The target here is a Roadblock/LAMTOR2 domain-containing protein from Nitrososphaerota, a phylum of archaea. The binder is a minibinder, a small protein of three helices. Every structure and outcome discussed below comes from computation on modelled interfaces; nothing has been tested at the bench.

Target sequence: MIMDYDQICKNVLGIDPKVRFAGICDETGETKYGGMREGLTSLLSPQESQKSNLQAVGRWGLRKSLTSKTGRGIYAMTQYEKLTRITIPLDDDHLLVVTTEVDADHRNIINNTLKLIQQ

Starting binder sequence: MEKELTEDEKELKRELLKMLTKIHKALVDKLNKTDDPEQREILEETAKEVLKMIIKLSDGAGNLYKVVEFLFDI

Look first at the target's site. Most of it is helical, running from Pro46 to Ser65, with greasy Leu54 and Leu62, small Gly58 and Gly61, and polar or charged Gln47, Gln50, Lys51, Gln55 and Arg59. Beside it lie loops carrying Asp26, Glu27, Thr28, Glu30 and Lys32.

Now the starting binder. On its helix 1, Leu16, Met19 and Ile23 cover the target's Leu62, Gly58, Gly61 and Leu54, while Lys30 forms salt bridges with Asp26 and Glu30. Helix 2 brings Ile42 to Pro46 and Gln50. Helix 3 brings Phe70, Leu71 and Phe72 to the stretch from Lys51 to Leu62. This is our first current lead.

Problem: Binder residue Ile74 is the last in the chain, in a loop, with no steady contact to the target. Had the designers chosen p.Ile74Ser, would the binder be predicted to hold the target more firmly?

Solution: Yes, more firmly, by a plain margin, and the mutant becomes the current lead. Ser74 hydrogen-bonds to the target's Ser52 and Gln55, and its backbone bonds to Arg59 and Tyr80. A small polar residue probably suits these polar neighbors better than a greasy one.

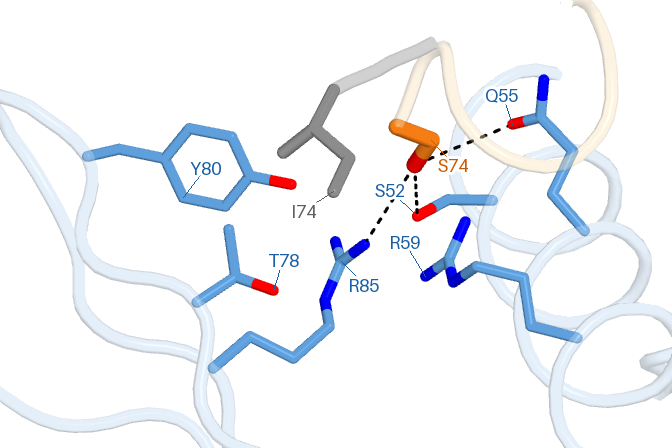
Close-up of p.Ile74Ser, old side chain gray and new one orange, with target residues including Ser52, Gln55, Arg59 and Tyr80 in blue. Throughout, dashed lines are the polar contacts of just the one model drawn; the text follows the consensus of the predictions, so the two can differ.

Problem: Leu71, on helix 3, packs against the target's Gly58 and Leu62, and its backbone bonds to Arg59. Nearby Asp73 only grazes Gln55. Would you expect p.Leu71Ser + p.Asp73Gln to help the modelled binder engage the target?

Solution: No, it should hinder engagement, and by a large margin; the current lead stays. The model places neither new residue with confidence, so there are no contacts to read. Serine offers much less greasy surface than leucine, which may matter, but the two substitutions came together and the blame cannot be divided.

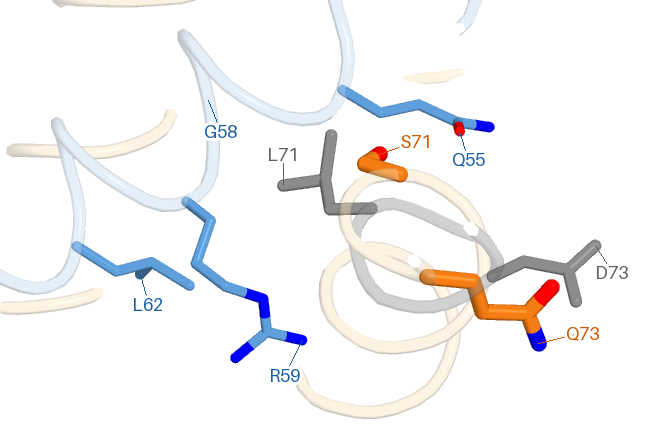
Close-up of p.Leu71Ser + p.Asp73Gln with target residues Gln55, Gly58, Arg59 and Leu62.

Problem: Leu43, on helix 2, makes only light contact with the target's Glu30 and Gln50. Pick the right word for the predicted binding of the p.Leu43Glu mutant: stronger or weaker?

Solution: Neither; about equal, so the current lead is unchanged. Glu43 sits near Glu30, and two negative charges should repel each other. Perhaps the effect is small because this position is so lightly engaged.

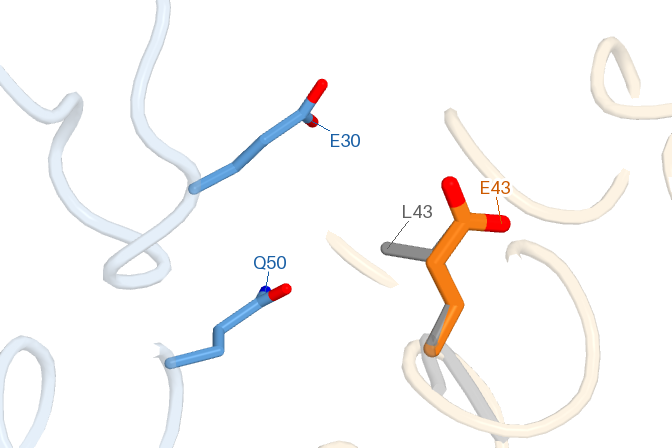
Close-up of p.Leu43Glu with target residues Glu30 and Gln50.

Problem: Gln39, on helix 2, has no steady contact with the target. A quick question: does p.Gln39Arg make the binder bind better, as far as the model can tell?

Solution: Yes, predicted binding goes up plainly, and Arg39 joins the current lead. It forms a salt bridge with the target's Glu30, though it also lies near the positive Lys32. The likely reason is that the attraction outweighs the repulsion. Elsewhere, Thr46 now packs on Gln50, while Leu71 loses its packing on Leu62.

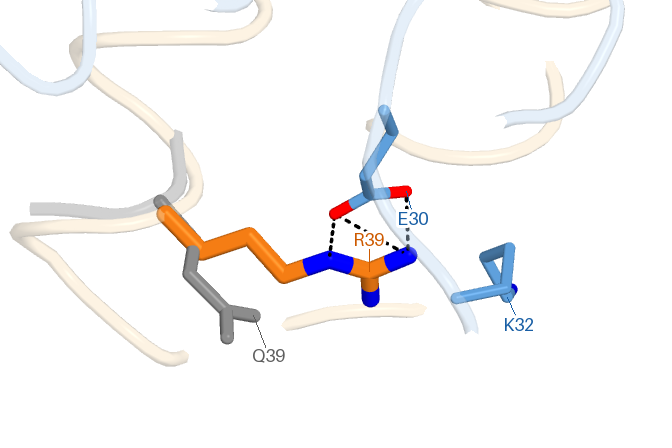
Close-up of p.Gln39Arg with target residues Glu30 and Lys32.

Problem: Glu41, also on helix 2, lightly touches the target's Gln47. After the substitution p.Glu41Asp, is the predicted binding going down?

Solution: No, it stays level, and the current lead stands. Asp41 makes the same light touch on Gln47. Aspartate keeps the negative charge and is only slightly shorter, so little changes, it seems.

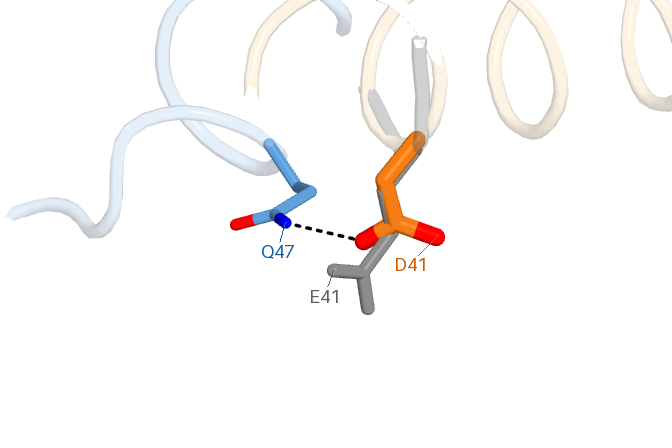
Close-up of p.Glu41Asp with target residue Gln47.

Problem: Phe70, on helix 3, packs on the target's Lys51 and Gln55, and its backbone bonds to Gln55. Is p.Phe70Trp likely to make the modelled binder stickier toward the target?

Solution: Yes, likely stickier, by a plain margin, and Trp70 enters the current lead. It keeps the backbone bond and the packing on Gln55, but steady packing on Lys51 is no longer seen. Instead, the binder's Glu49 packs on Lys51 and forms a salt bridge with it. Lys30 and Arg39 also no longer crowd the positive Lys32. Tryptophan's larger aromatic surface may help, along with these shifts.

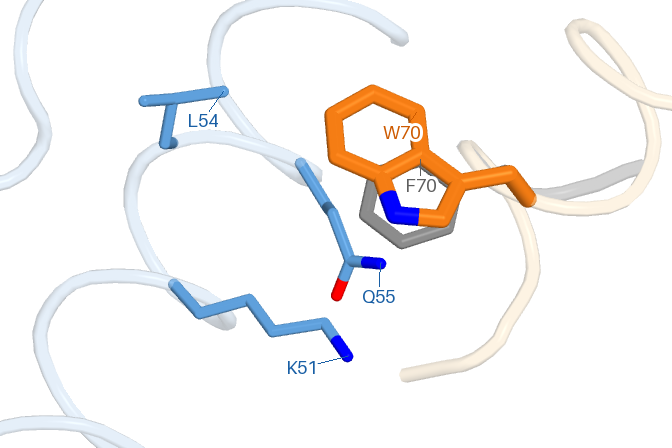
Close-up of p.Phe70Trp with target residues Lys51, Leu54 and Gln55.

Problem: Return to Leu71, which packs on the target's Gly58 and Leu62 and bonds to Arg59 through its backbone. Had the designers chosen p.Leu71Thr, a single substitution this time, would the predicted grip be firmer?

Solution: No, much less firm; the current lead stays. Thr71 still packs on Gly58, Arg59 and Leu62, but the backbone bond to Arg59 is gone, as is Ser74's bond to Ser52. Threonine is smaller and more polar, probably a poorer match for the greasy Leu62.

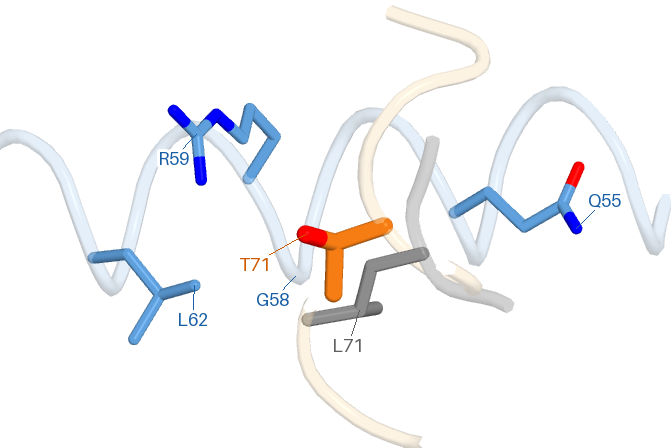
Close-up of p.Leu71Thr with target residues Gln55, Gly58, Arg59 and Leu62.

Problem: Leu27, on helix 1, packs on the target's Thr28. Would you expect p.Leu27His to help the binder engage the target, in the model's view?

Solution: No, engagement seems unaffected, and the current lead remains. His27 packs on Thr28 and also on Leu54. Lys22 gains a salt bridge with Glu27, but Glu45 loses its packing on Gln47, and Ser74 its backbone bond to Arg59. Gains and losses may simply cancel.

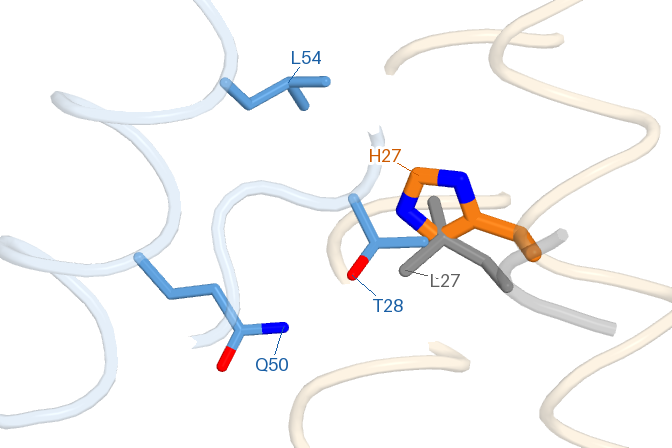
Close-up of p.Leu27His with target residues Thr28, Gln50 and Leu54.

Problem: Lys22, on helix 1, just brushes the target's Asp93. Pick the right word for the predicted binding of the p.Lys22Asn mutant: stronger or weaker?

Solution: Neither; about equal, so the current lead carries on. Asn22 has no steady contact with the target. The positive charge is lost, but it was doing little here, which probably explains the level result.

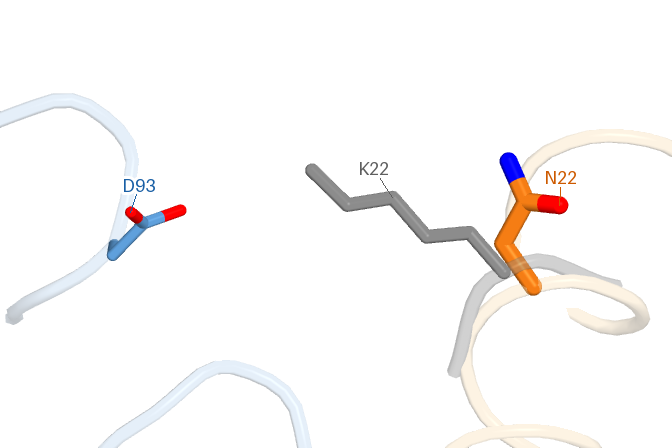
Close-up of p.Lys22Asn with target residue Asp93.

Problem: Leu71 again, still packed on the target's Gly58 and Leu62, with its backbone bonded to Arg59. Does p.Leu71His raise the predicted binding?

Solution: No, it binds far worse in the prediction, and the current lead keeps its leucine. His71 packs only on Gly58; the Leu62 packing and the backbone bond to Arg59 both vanish. Leu16 also comes away from Leu62, and Val50 from Leu54. Histidine is more polar than leucine, so it likely suits this greasy patch poorly.

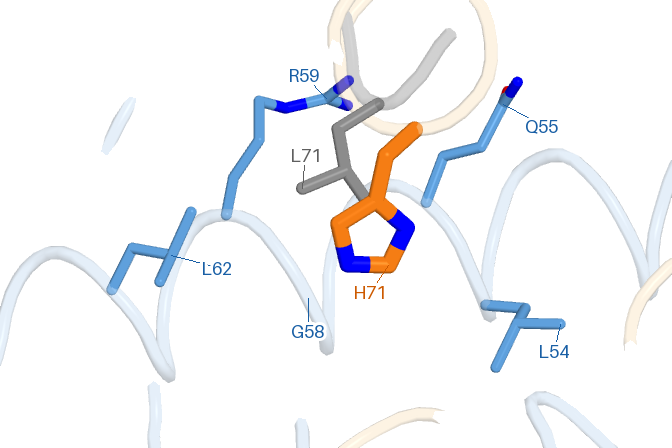
Close-up of p.Leu71His with target residues Leu54, Gln55, Gly58, Arg59 and Leu62.

Problem: Asp73, in the loop after helix 3, only skims the target's Gln55. After p.Asp73Gly, is the predicted binding going down?

Solution: Yes, it goes down plainly, and the current lead is kept. Gly73 lightly touches Gln55 and Arg59, so its own contacts explain little. But its neighbor Ser74 loses both its hydrogen bond to Ser52 and its packing there, which may be where the cost lies.

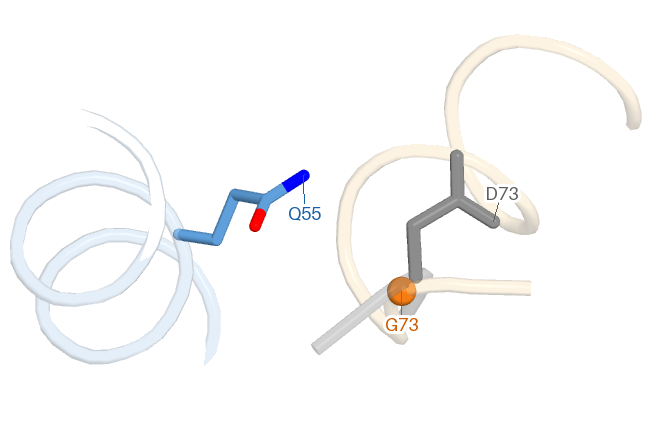
Close-up of p.Asp73Gly with target residue Gln55.

Problem: Leu43 lightly touches the target's Gln50, while Phe72, on helix 3, packs on Arg59. Is p.Leu43Ala + p.Phe72Val likely to make the modelled binder stickier?

Solution: No, likely much less sticky; the current lead stays. Ala43 has no steady contact, and Val72 still packs on Arg59. Valine is smaller and not aromatic, so it probably covers the arginine less well, but this pair does not show which substitution does the harm.

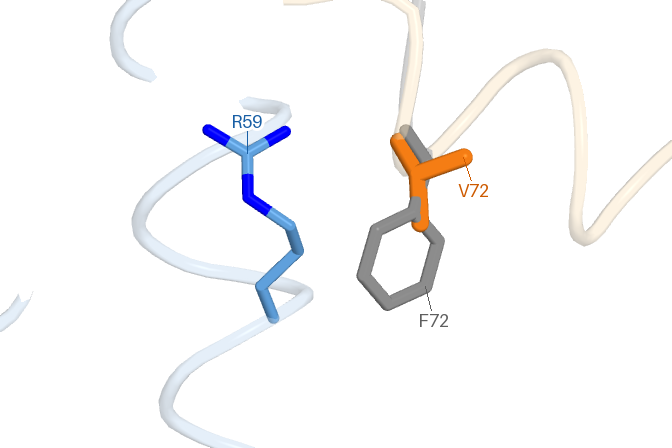
Close-up of p.Phe72Val with target residue Arg59.

Problem: Ala26, on helix 1, packs on the target's Glu27. Asn63, on helix 3, has no steady contact. Had the designers chosen p.Ala26Leu + p.Asn63Gly, would the predicted hold be firmer?

Solution: Yes, plainly firmer, and both substitutions pass into the current lead. Leu26 packs on Glu27 and Thr28, and Lys22 gains a salt bridge with Glu27. Gly63 still touches nothing steadily. Leucine's larger side chain may explain the gain, but the pair was never separated.

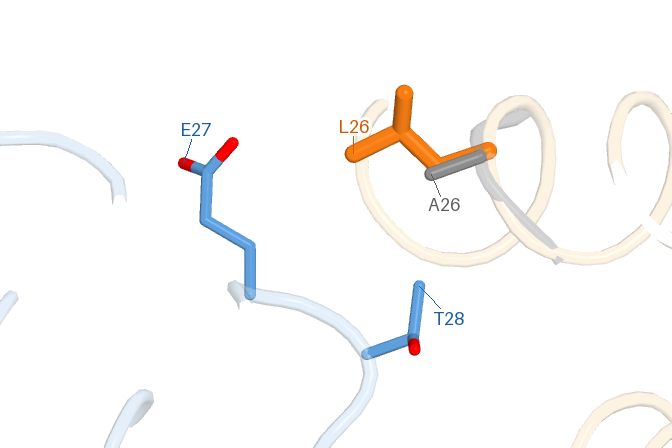
Close-up of p.Ala26Leu with target residues Glu27 and Thr28.

Problem: Ile42, on helix 2, packs on the target's Pro46, Gln47 and Gln50. Would you expect p.Ile42Thr to improve the predicted engagement?

Solution: No, engagement seems unaffected, and the current lead keeps Ile42. Thr42 packs on the same three residues, and Thr46 adds packing on Gln50. Threonine is close to isoleucine in shape, though smaller, which may be why it serves equally well.

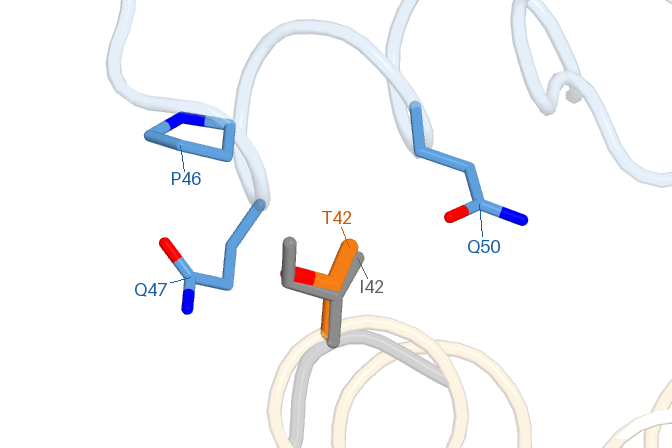
Close-up of p.Ile42Thr with target residues Pro46, Gln47 and Gln50.

Problem: Ile42 still packs on Pro46, Gln47 and Gln50; Trp70 packs on Lys51 and Gln55, with its backbone bonded to Gln55. For the p.Ile42His + p.Trp70Tyr mutant, is predicted binding stronger or weaker?

Solution: Weaker, plainly, so the current lead stands. His42 keeps only Gln47. Tyr70 retains all of tryptophan's listed contacts, yet Glu49 loses its salt bridge with Lys51. Histidine's greater polarity may suit Pro46 poorly, but the two effects cannot be separated.

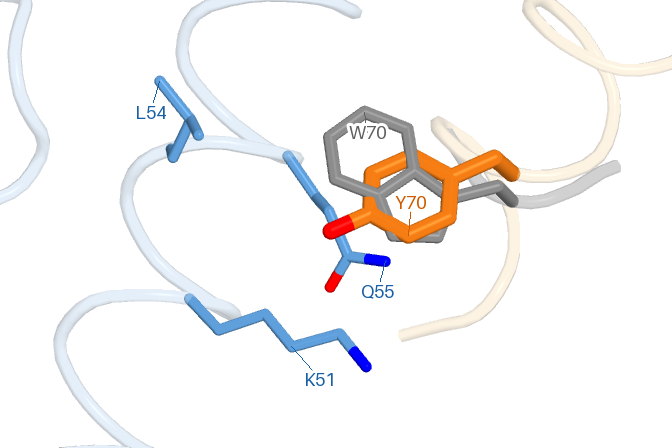
Close-up of p.Trp70Tyr with target residues Lys51, Leu54 and Gln55.

Problem: Glu15, on helix 1, barely reaches the target's Leu62 and Ser65, and Leu27 packs on Thr28. Does p.Glu15Asn + p.Leu27Met make the predicted binding better?

Solution: No, it stays about the same, and the current lead is unchanged. Asn15 has no steady contact, while Met27 packs on Thr28 as leucine did. Methionine is also greasy and similar in size, so an even result is reasonable.

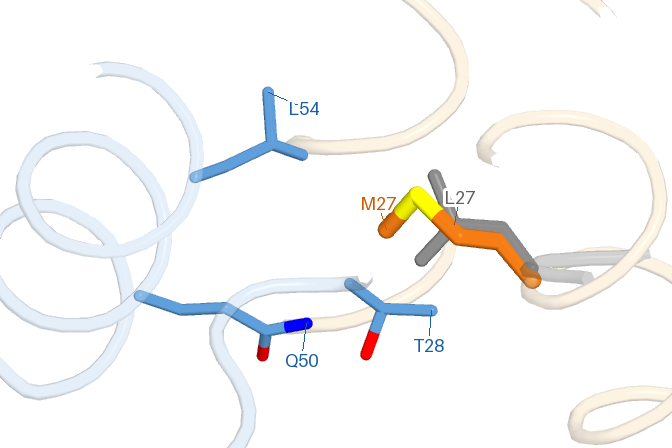
Close-up of p.Leu27Met with target residues Thr28, Gln50 and Leu54.

The overall best is therefore the lead carrying p.Ala26Leu + p.Gln39Arg + p.Asn63Gly + p.Phe70Trp + p.Ile74Ser, predicted to bind far better than the starting design.

Final binder sequence: MEKELTEDEKELKRELLKMLTKIHKLLVDKLNKTDDPERREILEETAKEVLKMIIKLSDGAGGLYKVVEWLFDS

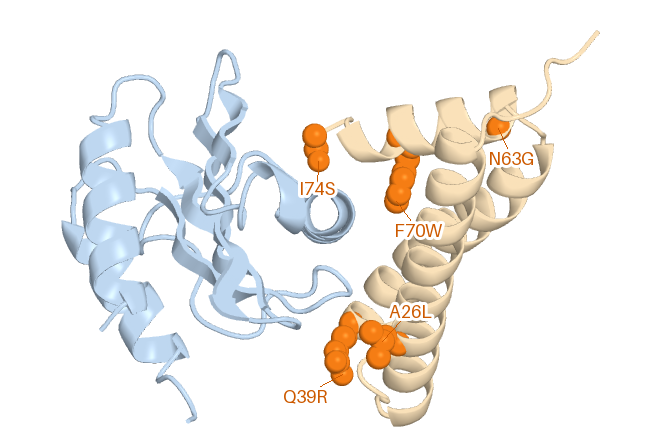
The whole final complex, target pale blue and binder pale orange, with side chains that differ from the start as orange spheres.

So what does this target want from a binder? The predictions favor leucine at binder position 71, against Gly58 and Leu62: threonine and histidine there each cost a great deal, and serine did too, alongside a second change. At 70 they favor a large aromatic, with tryptophan ahead of phenylalanine; tyrosine fared worse, but only together with a change at 42. Phenylalanine at 72 looks worth keeping over Arg59, though its test was also shared.

At the chain's end, serine at 74 suits polar Ser52 and Gln55, and aspartate at 73 is better kept than glycine. Facing the acidic loop, the predictions favor positive charge: arginine at 39 pairs with Glu30, and Lys30, never varied, pairs with Asp26 and Glu30. Leucine at 26 appears useful near Glu27 and Thr28, with the doubt that glycine at 63 arrived with it.

Other places are forgiving. Position 27 accepts leucine, histidine or methionine, and 42 accepts isoleucine or threonine. Single changes at 22, 41 and 43, where contact is light, made little difference. What to avoid, on these predictions, is putting small or polar side chains at 71, or disturbing the chain end that holds Ser74 in place.